How do you grip a protein surface where greasy side chains lie close to charged ones? A binder has to cover the first kind without burying the second unpaired. That was the problem posed by a largely helical site on the RNA polymerase subunit sigma-70 from Alistipes.

Here is the target: MTDTELAQEIRQDNHLAFAMAYDKYHRQLYAFAYRYTRTGSAAEDIVQQAFLKLWENRSRLDPQSGLGGYLFTISRNLTLNVLRSGIPTDGAWERMTERDSAGFLNELERRDLLDKLDQAIGRLSPQKIAVCRMKLHEGLSNAEIAERLHISVNTVKVLYHQSIQQLRKMIGAGCLLLLLLLEN

And here is the starting design, a three-helix minibinder: DRDRDRALRSSLLRVARRLELYMYRYQRLRSKGEKPSRALVERIRELARRFLDLVEKAPALSPEKKSTLSSAVNEFLREIDEDDDDDDD

This is the structural model for those sequences.
């Protein structure tokens, strides 16, 4: 599910969407918090507090603002607060660099980009879905896909090309550079 | 030879992955009605130039594939230019 969809549903008190947002981002946020707190219980508390803040403020969510980035901002601030108020851990807060934060935010946004792409692929016909996912997730050649689907290699090429044309209309060419590189 | 081609392909994939993420970020900001920062636009233009250079140099890409990739990136850059014009209004 994309961040936009999750935020829209969470604004409407959808507990399933909230659980899906937790599943989408919990491990990455935990890894970030653990990097600086160095204790599992502190990292777990930070993540739980971040999601509690998300739920409490859900009526103010802007679906277009990026749920992962919002959660990261909360988690980063909570991590800093723990480091300031707890027993100092050899300058842990000085080690939290702007580069680390930017890199982590980029990985969260990539997760959402991939979800948007997968959502768009899911709107294609069944054979086109299979071809796209085998290319993107399994890295199969046209010949391997043709063998698996019991169709010609040329049919695989045509299906993939048609899939790319449809996807360009759904999500724009800029989000398809990797798929375009995998074509053929 | 093969090592150079492998290095070029790896660089192309790495730049494509980053460029596509920044283009996604641009599109998300525009969908909110917000003006993306000058820094983001400059980063997209830099990555796009590097991407187009790598595409031209990549021997494993067919001329048709090179044209398709270049068209996709240049189309996005034109959208950025058009958005700048609309924002001035």
């Amino acid at each position: 599910m994309t961040d936009t969809e999750l935020a829209q549903e969470i604004r409407q008190d959808n507990h399933l969407a909230f659980a899906m947002a937790y599943d989408k981002y919990h491990r990455q946020l935990y890894a970030f918090a653990y990097r600086y707190t160095r204790t599992g219980s502190a990292a777990e508390d930070i993540v739980q507090q971040a999601f509690l803040k998300l739920w409490e403020n859900r009526s103010r969510l802007d679906p277009q603002s990026g749920l992962g980035g919002y959660l990261f901002t909360i988690s980063r601030n909570l991590t800093l607060n723990v480091l300031r108020s707890g027993i100092p851990t050899d300058g842990a807060w000085e080690r939290m660099t702007e580069r680390d934060s930017a890199g982590f935010l980029n990985e969260l946004e990539r997760r959402d980009l991939l979800d948007k792409l997968d959502q768009a692929i899911g709107r294609l016909s069944p054979q086109k879905i299979a071809v796209c996912r085998m290319k993107l997730h399994e890295g199969l050649s046209n010949a391997e896909i043709a063998e698996r689907l019991h169709i010609s290699v040329n049919t695989v090429k045509v299906l993939y090309h048609q899939s790319i044309q449809q996807l360009r209309k759904m999500i724009g060419a800029g989000c398809l550079l990797l798929l375009l590189l995998l074509e053929n | 030879d093969r090592d150079r081609d492998r290095a070029l392909r790896s660089s192309l994939l790495r730049v494509a992955r980053r460029l596509e993420l920044y283009m996604y970020r641009y599109q998300r900001l525009r969908s909110k009605g917000e003006k993306p920062s000058r820094a983001l636009v400059e980063r997209i233009r830099e990555l796009a130039r590097r991407f187009l250079d790598l595409v031209e140099k990549a021997p494993a890409l067919s001329p048709e594939k090179k044209s398709t990739l270049s068209s996709a990136v240049n189309e996005f850059l034109r959208e950025i230019d058009e958005d700048d014009d609309d924002d001035d209004d």

Every structure and binding outcome you will meet came from computation rather than experiment. Each mutant was built on the best design so far and compared with it. As we go, residues numbered up to 89 belong to the binder, and higher numbers to the target.

## Mutant 1

We began with R17W/K32R/F51L. Arg17, on helix 1, touched the target's Arg110 and Leu178; Lys32 had no steady partner, and Phe51, on helix 2, grazed Leu177. The predicted outcome was a large loss. No reliable pose emerged, so contacts could not tell us why.

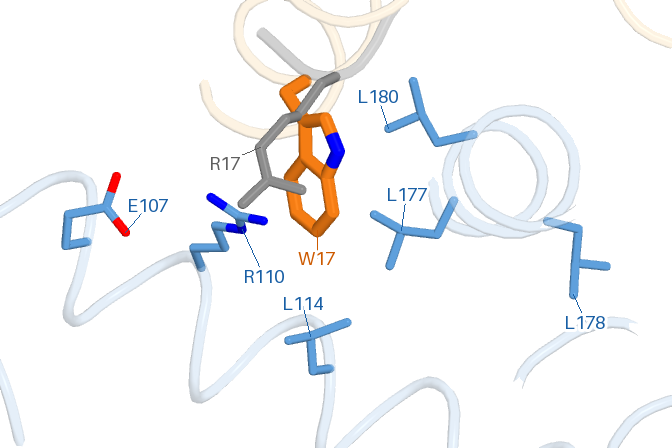
R17W near the target's Arg110 and Leu178, with the old side chain gray, the new one orange and target residues blue. Throughout, dashed lines are the polar contacts of just the one model drawn; the text counts only contacts that most of the models share.

## Mutant 2

Next came R9W/E20N/S71F. Arg9 and, on helix 3, Ser71 had no steady partners, while Glu20 lay against Leu113, Cys175, Leu177 and Leu178. This sequence was predicted to bind far more tightly, and became the best design so far.

In a shifted pose, Trp9 covered Leu181 and Asn184, Phe71 covered His161, Ile164 and Gln165, and Asn20 hydrogen-bonded to the Cys175 backbone. Arg17 now paired with Glu109. Adding two aromatic contacts and removing a charge from greasy surroundings could each have helped.

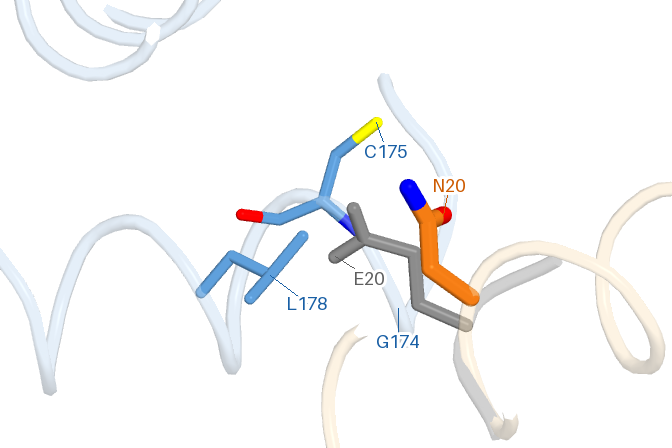
E20N beside Gly174, Cys175 and Leu178, with the old binder laid onto the new pose.

## Mutant 3

In Q27D/L61V/E64D, Gln27 had brushed Arg168 and Gly172, the loop residue Leu61 had rested on Leu181, and Glu64 had formed a salt bridge with Lys135. So edited, the binder was expected to bind much less strongly. Asp27 found no partner, Val61 scarcely reached Leu181, and Asp64 kept the bridge but lost the packing. Shorter side chains may have loosened the fit.

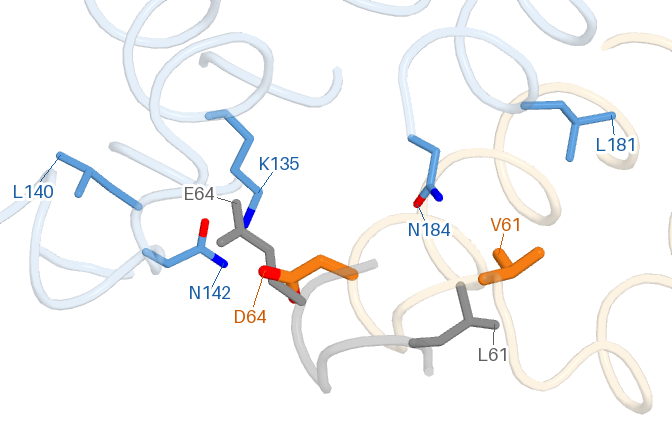
E64D and L61V near Lys135, Asn142 and Leu181.

## Mutant 4

F51I/L61K/E64L changed two residues lying on Leu181, Phe51 and Leu61, along with Lys135's partner, Glu64. Phe51 also met Leu177. The computed result was a large loss. Ile51 only grazed Leu177, and the other two lost steady contact, so both hydrophobic cover and a charge pair were probably missed.

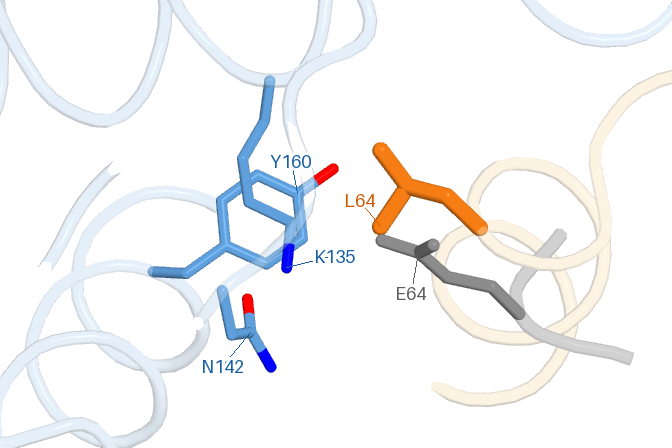
E64L near Lys135, Asn142 and Tyr160.

## Mutant 5

Then came A60L/F71L/F76K. Ala60's backbone bonded to Asn184, Phe71 spanned His161, Ile164 and Gln165, and Phe76 touched Ala173. The mutant bound more loosely in the prediction. Leu60 lost its bond, Lys76 still met Ala173, and Leu71 reached only His161, suggesting that leucine covered this patch less well than a ring.

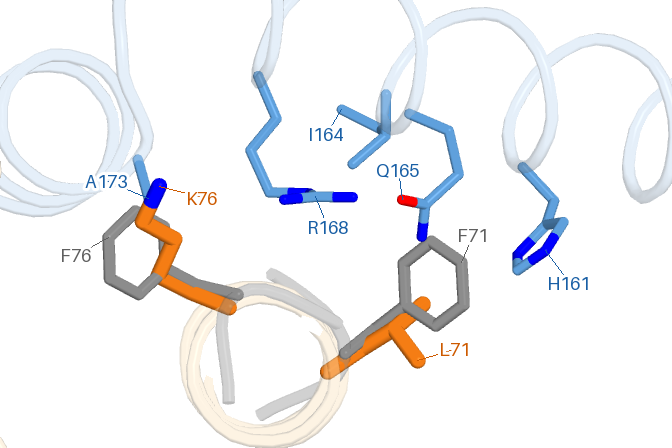
F71L and F76K against His161, Ile164, Gln165, Arg168 and Ala173.

## Mutant 6

Consider N20Q/A72I/E75D. Asn20 bonded to the Cys175 backbone, Ala72 barely reached Ile164, Arg168, Leu176 and Leu177, and Glu75 touched Gln165 and Arg168. These edits were predicted to strengthen binding, and all three were carried forward.

The pose shifted, and Ile72 packed against all four of those neighbors plus Ala173, apparently filling space that alanine had left empty. Asp75 formed a salt bridge with Arg168, while Gln20 kept its packing without the backbone bond. We could not divide the credit.

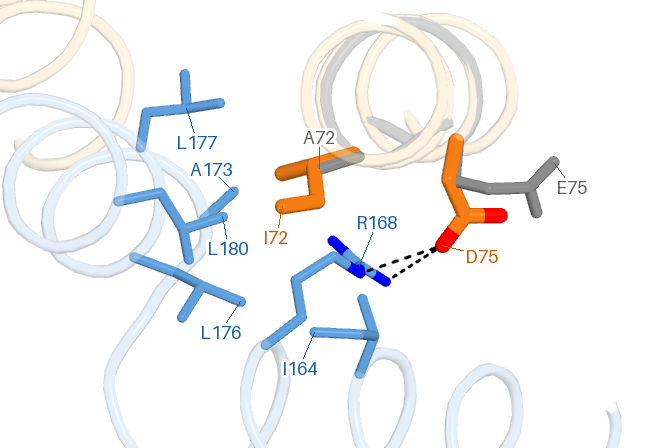
A72I and E75D near Ile164, Arg168, Leu176 and Leu177, with the old binder laid onto the new pose.

## Mutant 7

E46R/A58S/L61V involved peripheral residues: Glu46 and Ala58 had no steady partners, and Leu61 now only skimmed Leu181 and Asn184. The predicted outcome was a loss. Arg46 and Ser58 found no partners either, and Val61 skimmed Leu181. The pose moved, but the contacts offered little explanation.

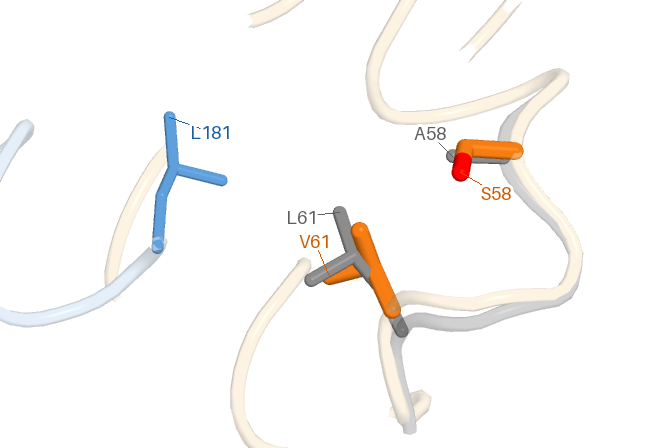
L61V and A58S near Leu181, with the old binder laid onto the new pose.

## Mutant 8

In E64K/V73L/F76Y, Glu64 had held Lys135 and Asn142, Val73 had touched Leu177, and Phe76 had touched Ala173. The modelled complex was less tightly bound. Leu73 and Tyr76 kept those partners, but Lys64 put a positive charge beside Lys135, making repulsion the likeliest cause.

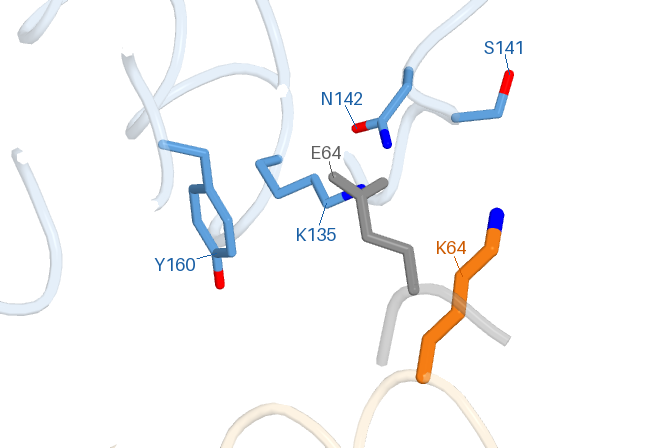
E64K near Lys135 and Asn142.

## Mutant 9

L13I/Q20L/Y22K all fell on helix 1. Leu13 touched Leu181, Gln20 lay against Gly174, Cys175 and Leu178, and Tyr22 had no steady partner. Binding was expected to be much weaker. The new residues kept the same contacts, which explained little, although the pose shifted and Ile72 and Phe76 each lost a neighbor.

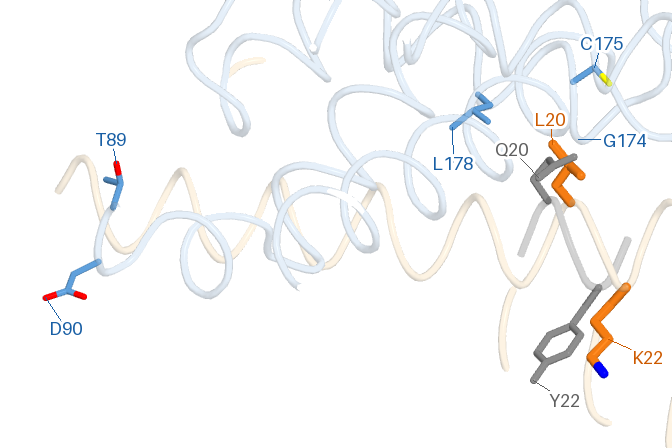
Q20L and Y22K, with the target's Asp90, Gly174, Cys175 and Leu178.

## Mutant 10

L13F/F71V/I72K replaced Leu13, on Leu181, and the adjacent Phe71 and Ile72, which shared Ile164. The computed outcome was a large loss, with no trustworthy pose. A lysine among Ile164, Leu176 and Leu177 could be costly, as could losing the ring, but both remained guesses.

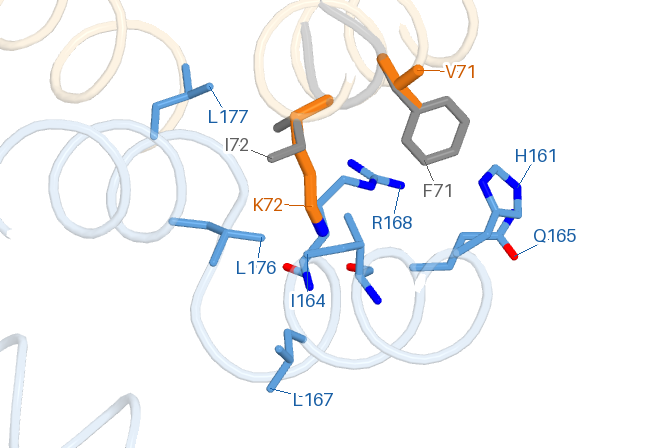
I72K and F71V near His161, Ile164, Leu176 and Leu177, with the mutant laid onto the earlier design's pose.

## Mutant 11

With L21Y/K65R/I72L, Leu21 had no steady partner, Lys65 bonded to Asn184 and the Leu180 backbone, and Ile72 sat between Ile164 and Leu177. Predicted tightness was essentially unchanged, so the edits were not kept. Tyr21 stayed free, Arg65 retained the backbone bond, and Leu72 kept every neighbor except Ala173. Similar chemistry seemed to suffice.

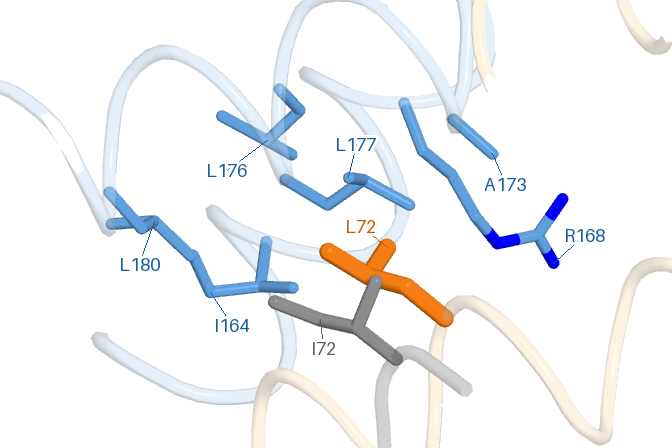
I72L among Ile164, Arg168, Ala173, Leu176 and Leu177.

## Mutant 12

Q20L/Y22T/D75Y altered Gln20, beside Cys175, the unengaged Tyr22, and Asp75, paired with Arg168. This binder was expected to bind far less strongly. Leu20 lost Cys175, Thr22 met the target's Trp93, and Tyr75 packed on Gln165 and Arg168. Losing the salt bridge may have hurt, though mutant 9 had also changed positions 20 and 22.

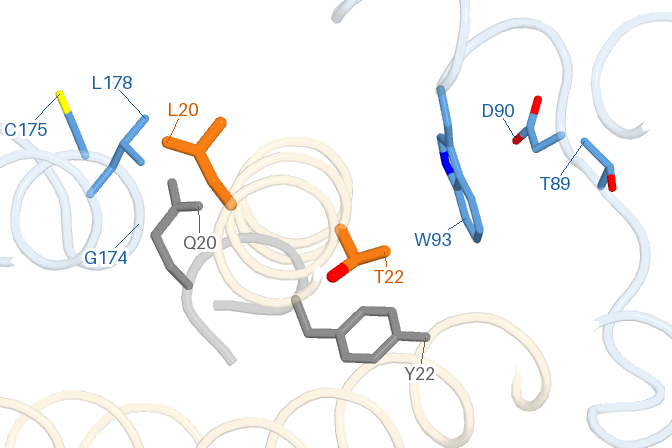
Q20L and Y22T near Trp93, Gly174, Cys175 and Leu178.

## Mutant 13

In L13I/L21R/F76L, Leu13 had touched Leu181, Leu21 nothing steadily, and Phe76 Ala173. The prediction was a wash, and nothing carried forward. Ile13 reached Leu178, Leu181 and Leu182, Arg21 stayed free, and Leu76 kept Ala173. Both hydrophobic swaps seemed tolerated, pointing suspicion in mutant 9 toward Q20L or Y22K.

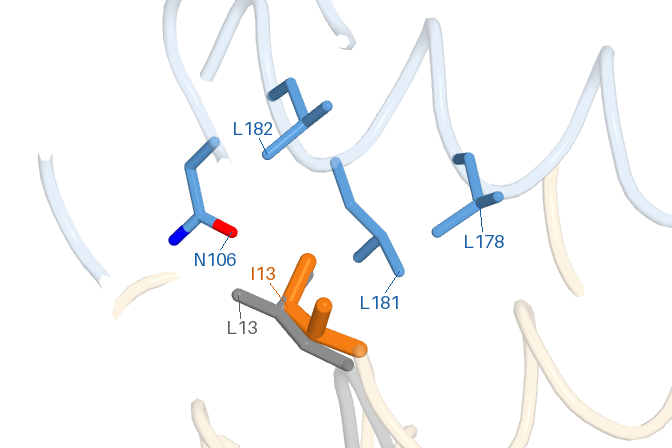
L13I near Leu178, Leu181 and Leu182, with the old binder laid onto the new pose.

## Mutant 14

A16S/Q27L/F71V changed Ala16, which grazed Leu178 and Leu181, Gln27, which grazed Gly172 and Ala173, and Phe71, on His161, Ile164 and Gln165. The sequence was predicted to bind much more loosely. Ser16 made only light contact, Leu27 none, and Val71 scarcely reached His161 and Gln165. Asp75 also lost its salt bridge. Again, the ring was probably missed.

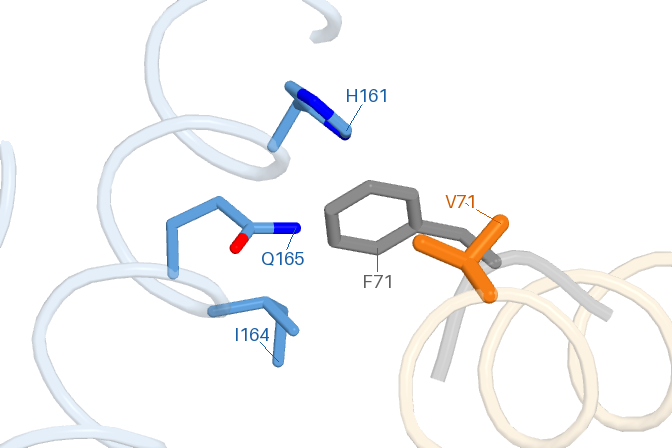
F71V facing His161, Ile164 and Gln165.

## Mutant 15

Now take R17Y/F51M/L69F. Arg17 paired with Glu109, while Phe51 and Leu69 flanked Leu177, also touching Leu181 and Leu180 respectively. Binding was expected to weaken greatly. Tyr17 traded its salt bridge for Leu178, Met51 lost Leu181, and Phe69 gained it. The shifted pose also broke the Glu64–Lys135 bridge, so lost charge pairing was a plausible cause.

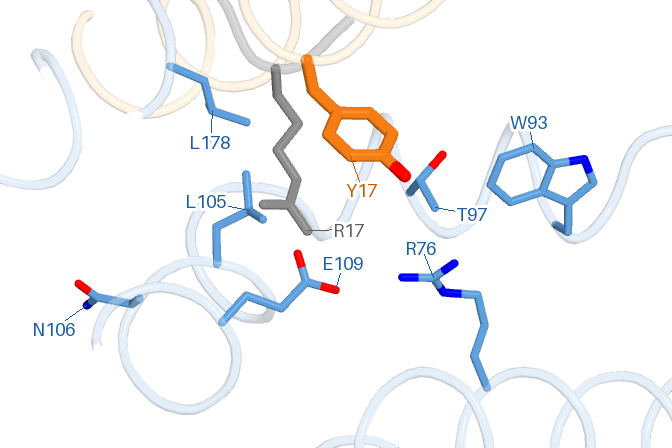
R17Y near Asn106, Glu109 and Leu178.

## Mutant 16

F51M/L69Q/V73L changed three residues that all touched Leu177. The computed outcome was a wash, and the best design so far stood. All three still met Leu177, and Gln69 hydrogen-bonded to its backbone, perhaps offsetting the cost of a polar group there. F51M and V73L thus looked less likely to explain the earlier losses.

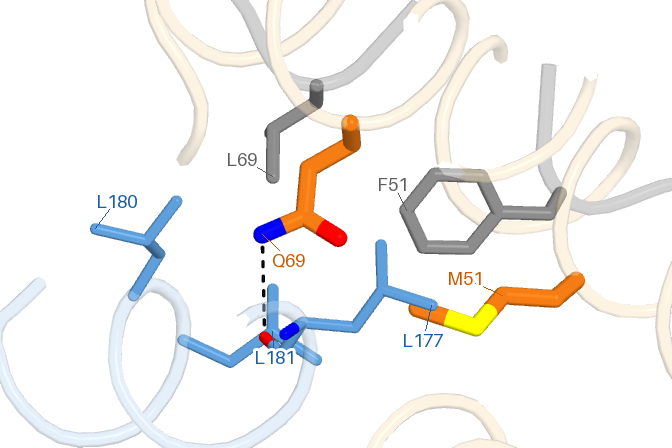
L69Q and F51M beside Leu177, Leu180 and Leu181.

## Mutant 17

In R14K/E64K/V73E, Arg14 had no steady partner, Glu64 held Lys135 and Asn142, and Val73 touched Leu177. The mutant bound far more loosely in the model. Lys14 stayed free, Lys64 again faced a like charge, and Glu73 barely met Leu177. An acid beside that leucine may have compounded the repulsion at Lys135.

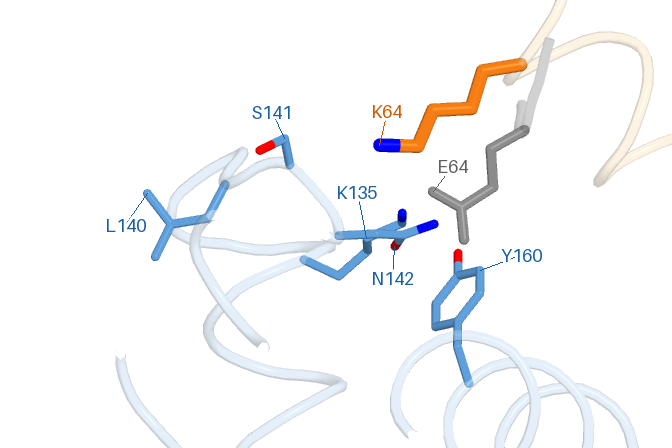
E64K beside Lys135, Leu140 and Asn142.

## Mutant 18

V15L/R17Y/E79R changed the unengaged Val15 and two salt-bridging residues, Arg17 with Glu109 and Glu79 with Arg168. The binder was expected to bind much less strongly. Leu15 and Arg79 had no steady partners, and Tyr17 lay on Trp93 and Arg110. That packing apparently could not replace the lost charge pairs.

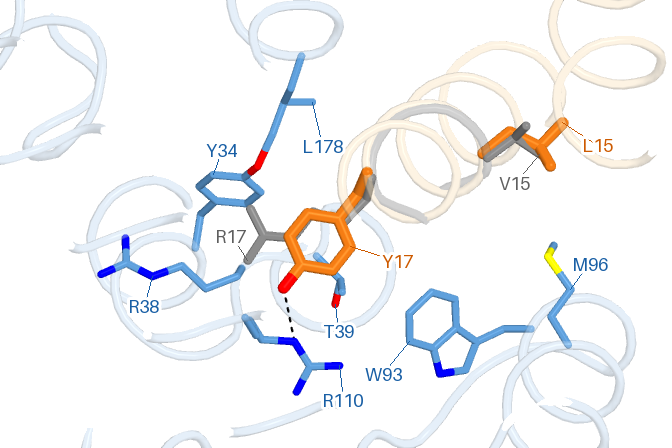
R17Y and V15L near Trp93, Arg110 and Leu178, with the old binder laid onto the new pose.

## What the target asked for

The best design overall was mutant 6, carrying R9W/E20Q/S71F/A72I/E75D relative to the start. It had a confidently modelled interface and was predicted to bind far better than the starting design.

Its sequence: DRDRDRALWSSLLRVARRLQLYMYRYQRLRSKGEKPSRALVERIRELARRFLDLVEKAPALSPEKKSTLSFIVNDFLREIDEDDDDDDD

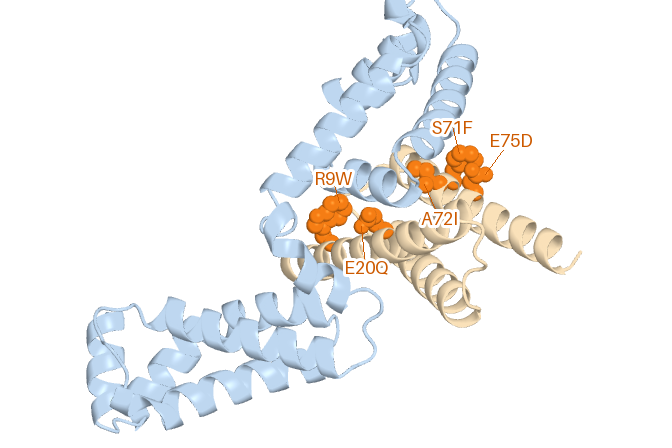
The final complex, with the target pale blue, the binder pale orange and side chains that differ from the start as orange spheres.

Because edits always came in threes, these lessons are inferences. The predictions favored hydrophobic cover for the target's Leu177 and Leu181, supplied by Trp9, Leu12, Leu13, Met23, Phe51, Leu69 and Val73. They favored an aromatic ring at 71 over His161 and Ile164, isoleucine or leucine at 72, and a neutral amide at 20. Similar hydrophobic residues were tolerated at 13, 51, 73 and 76, as was a hydrogen-bonding glutamine at 69.

Around that core, they favored complementary charges: Arg17 for the target's Glu109, Glu64 for Lys135, and Asp75 and Glu79 for Arg168, with lysine or arginine at 65 bonding to the Leu180 backbone. They argued against aromatics at 17, leucine at 20, replacing Leu61, shrinking Phe71, putting charges at 72 or 73, and removing or reversing any of those charge pairs.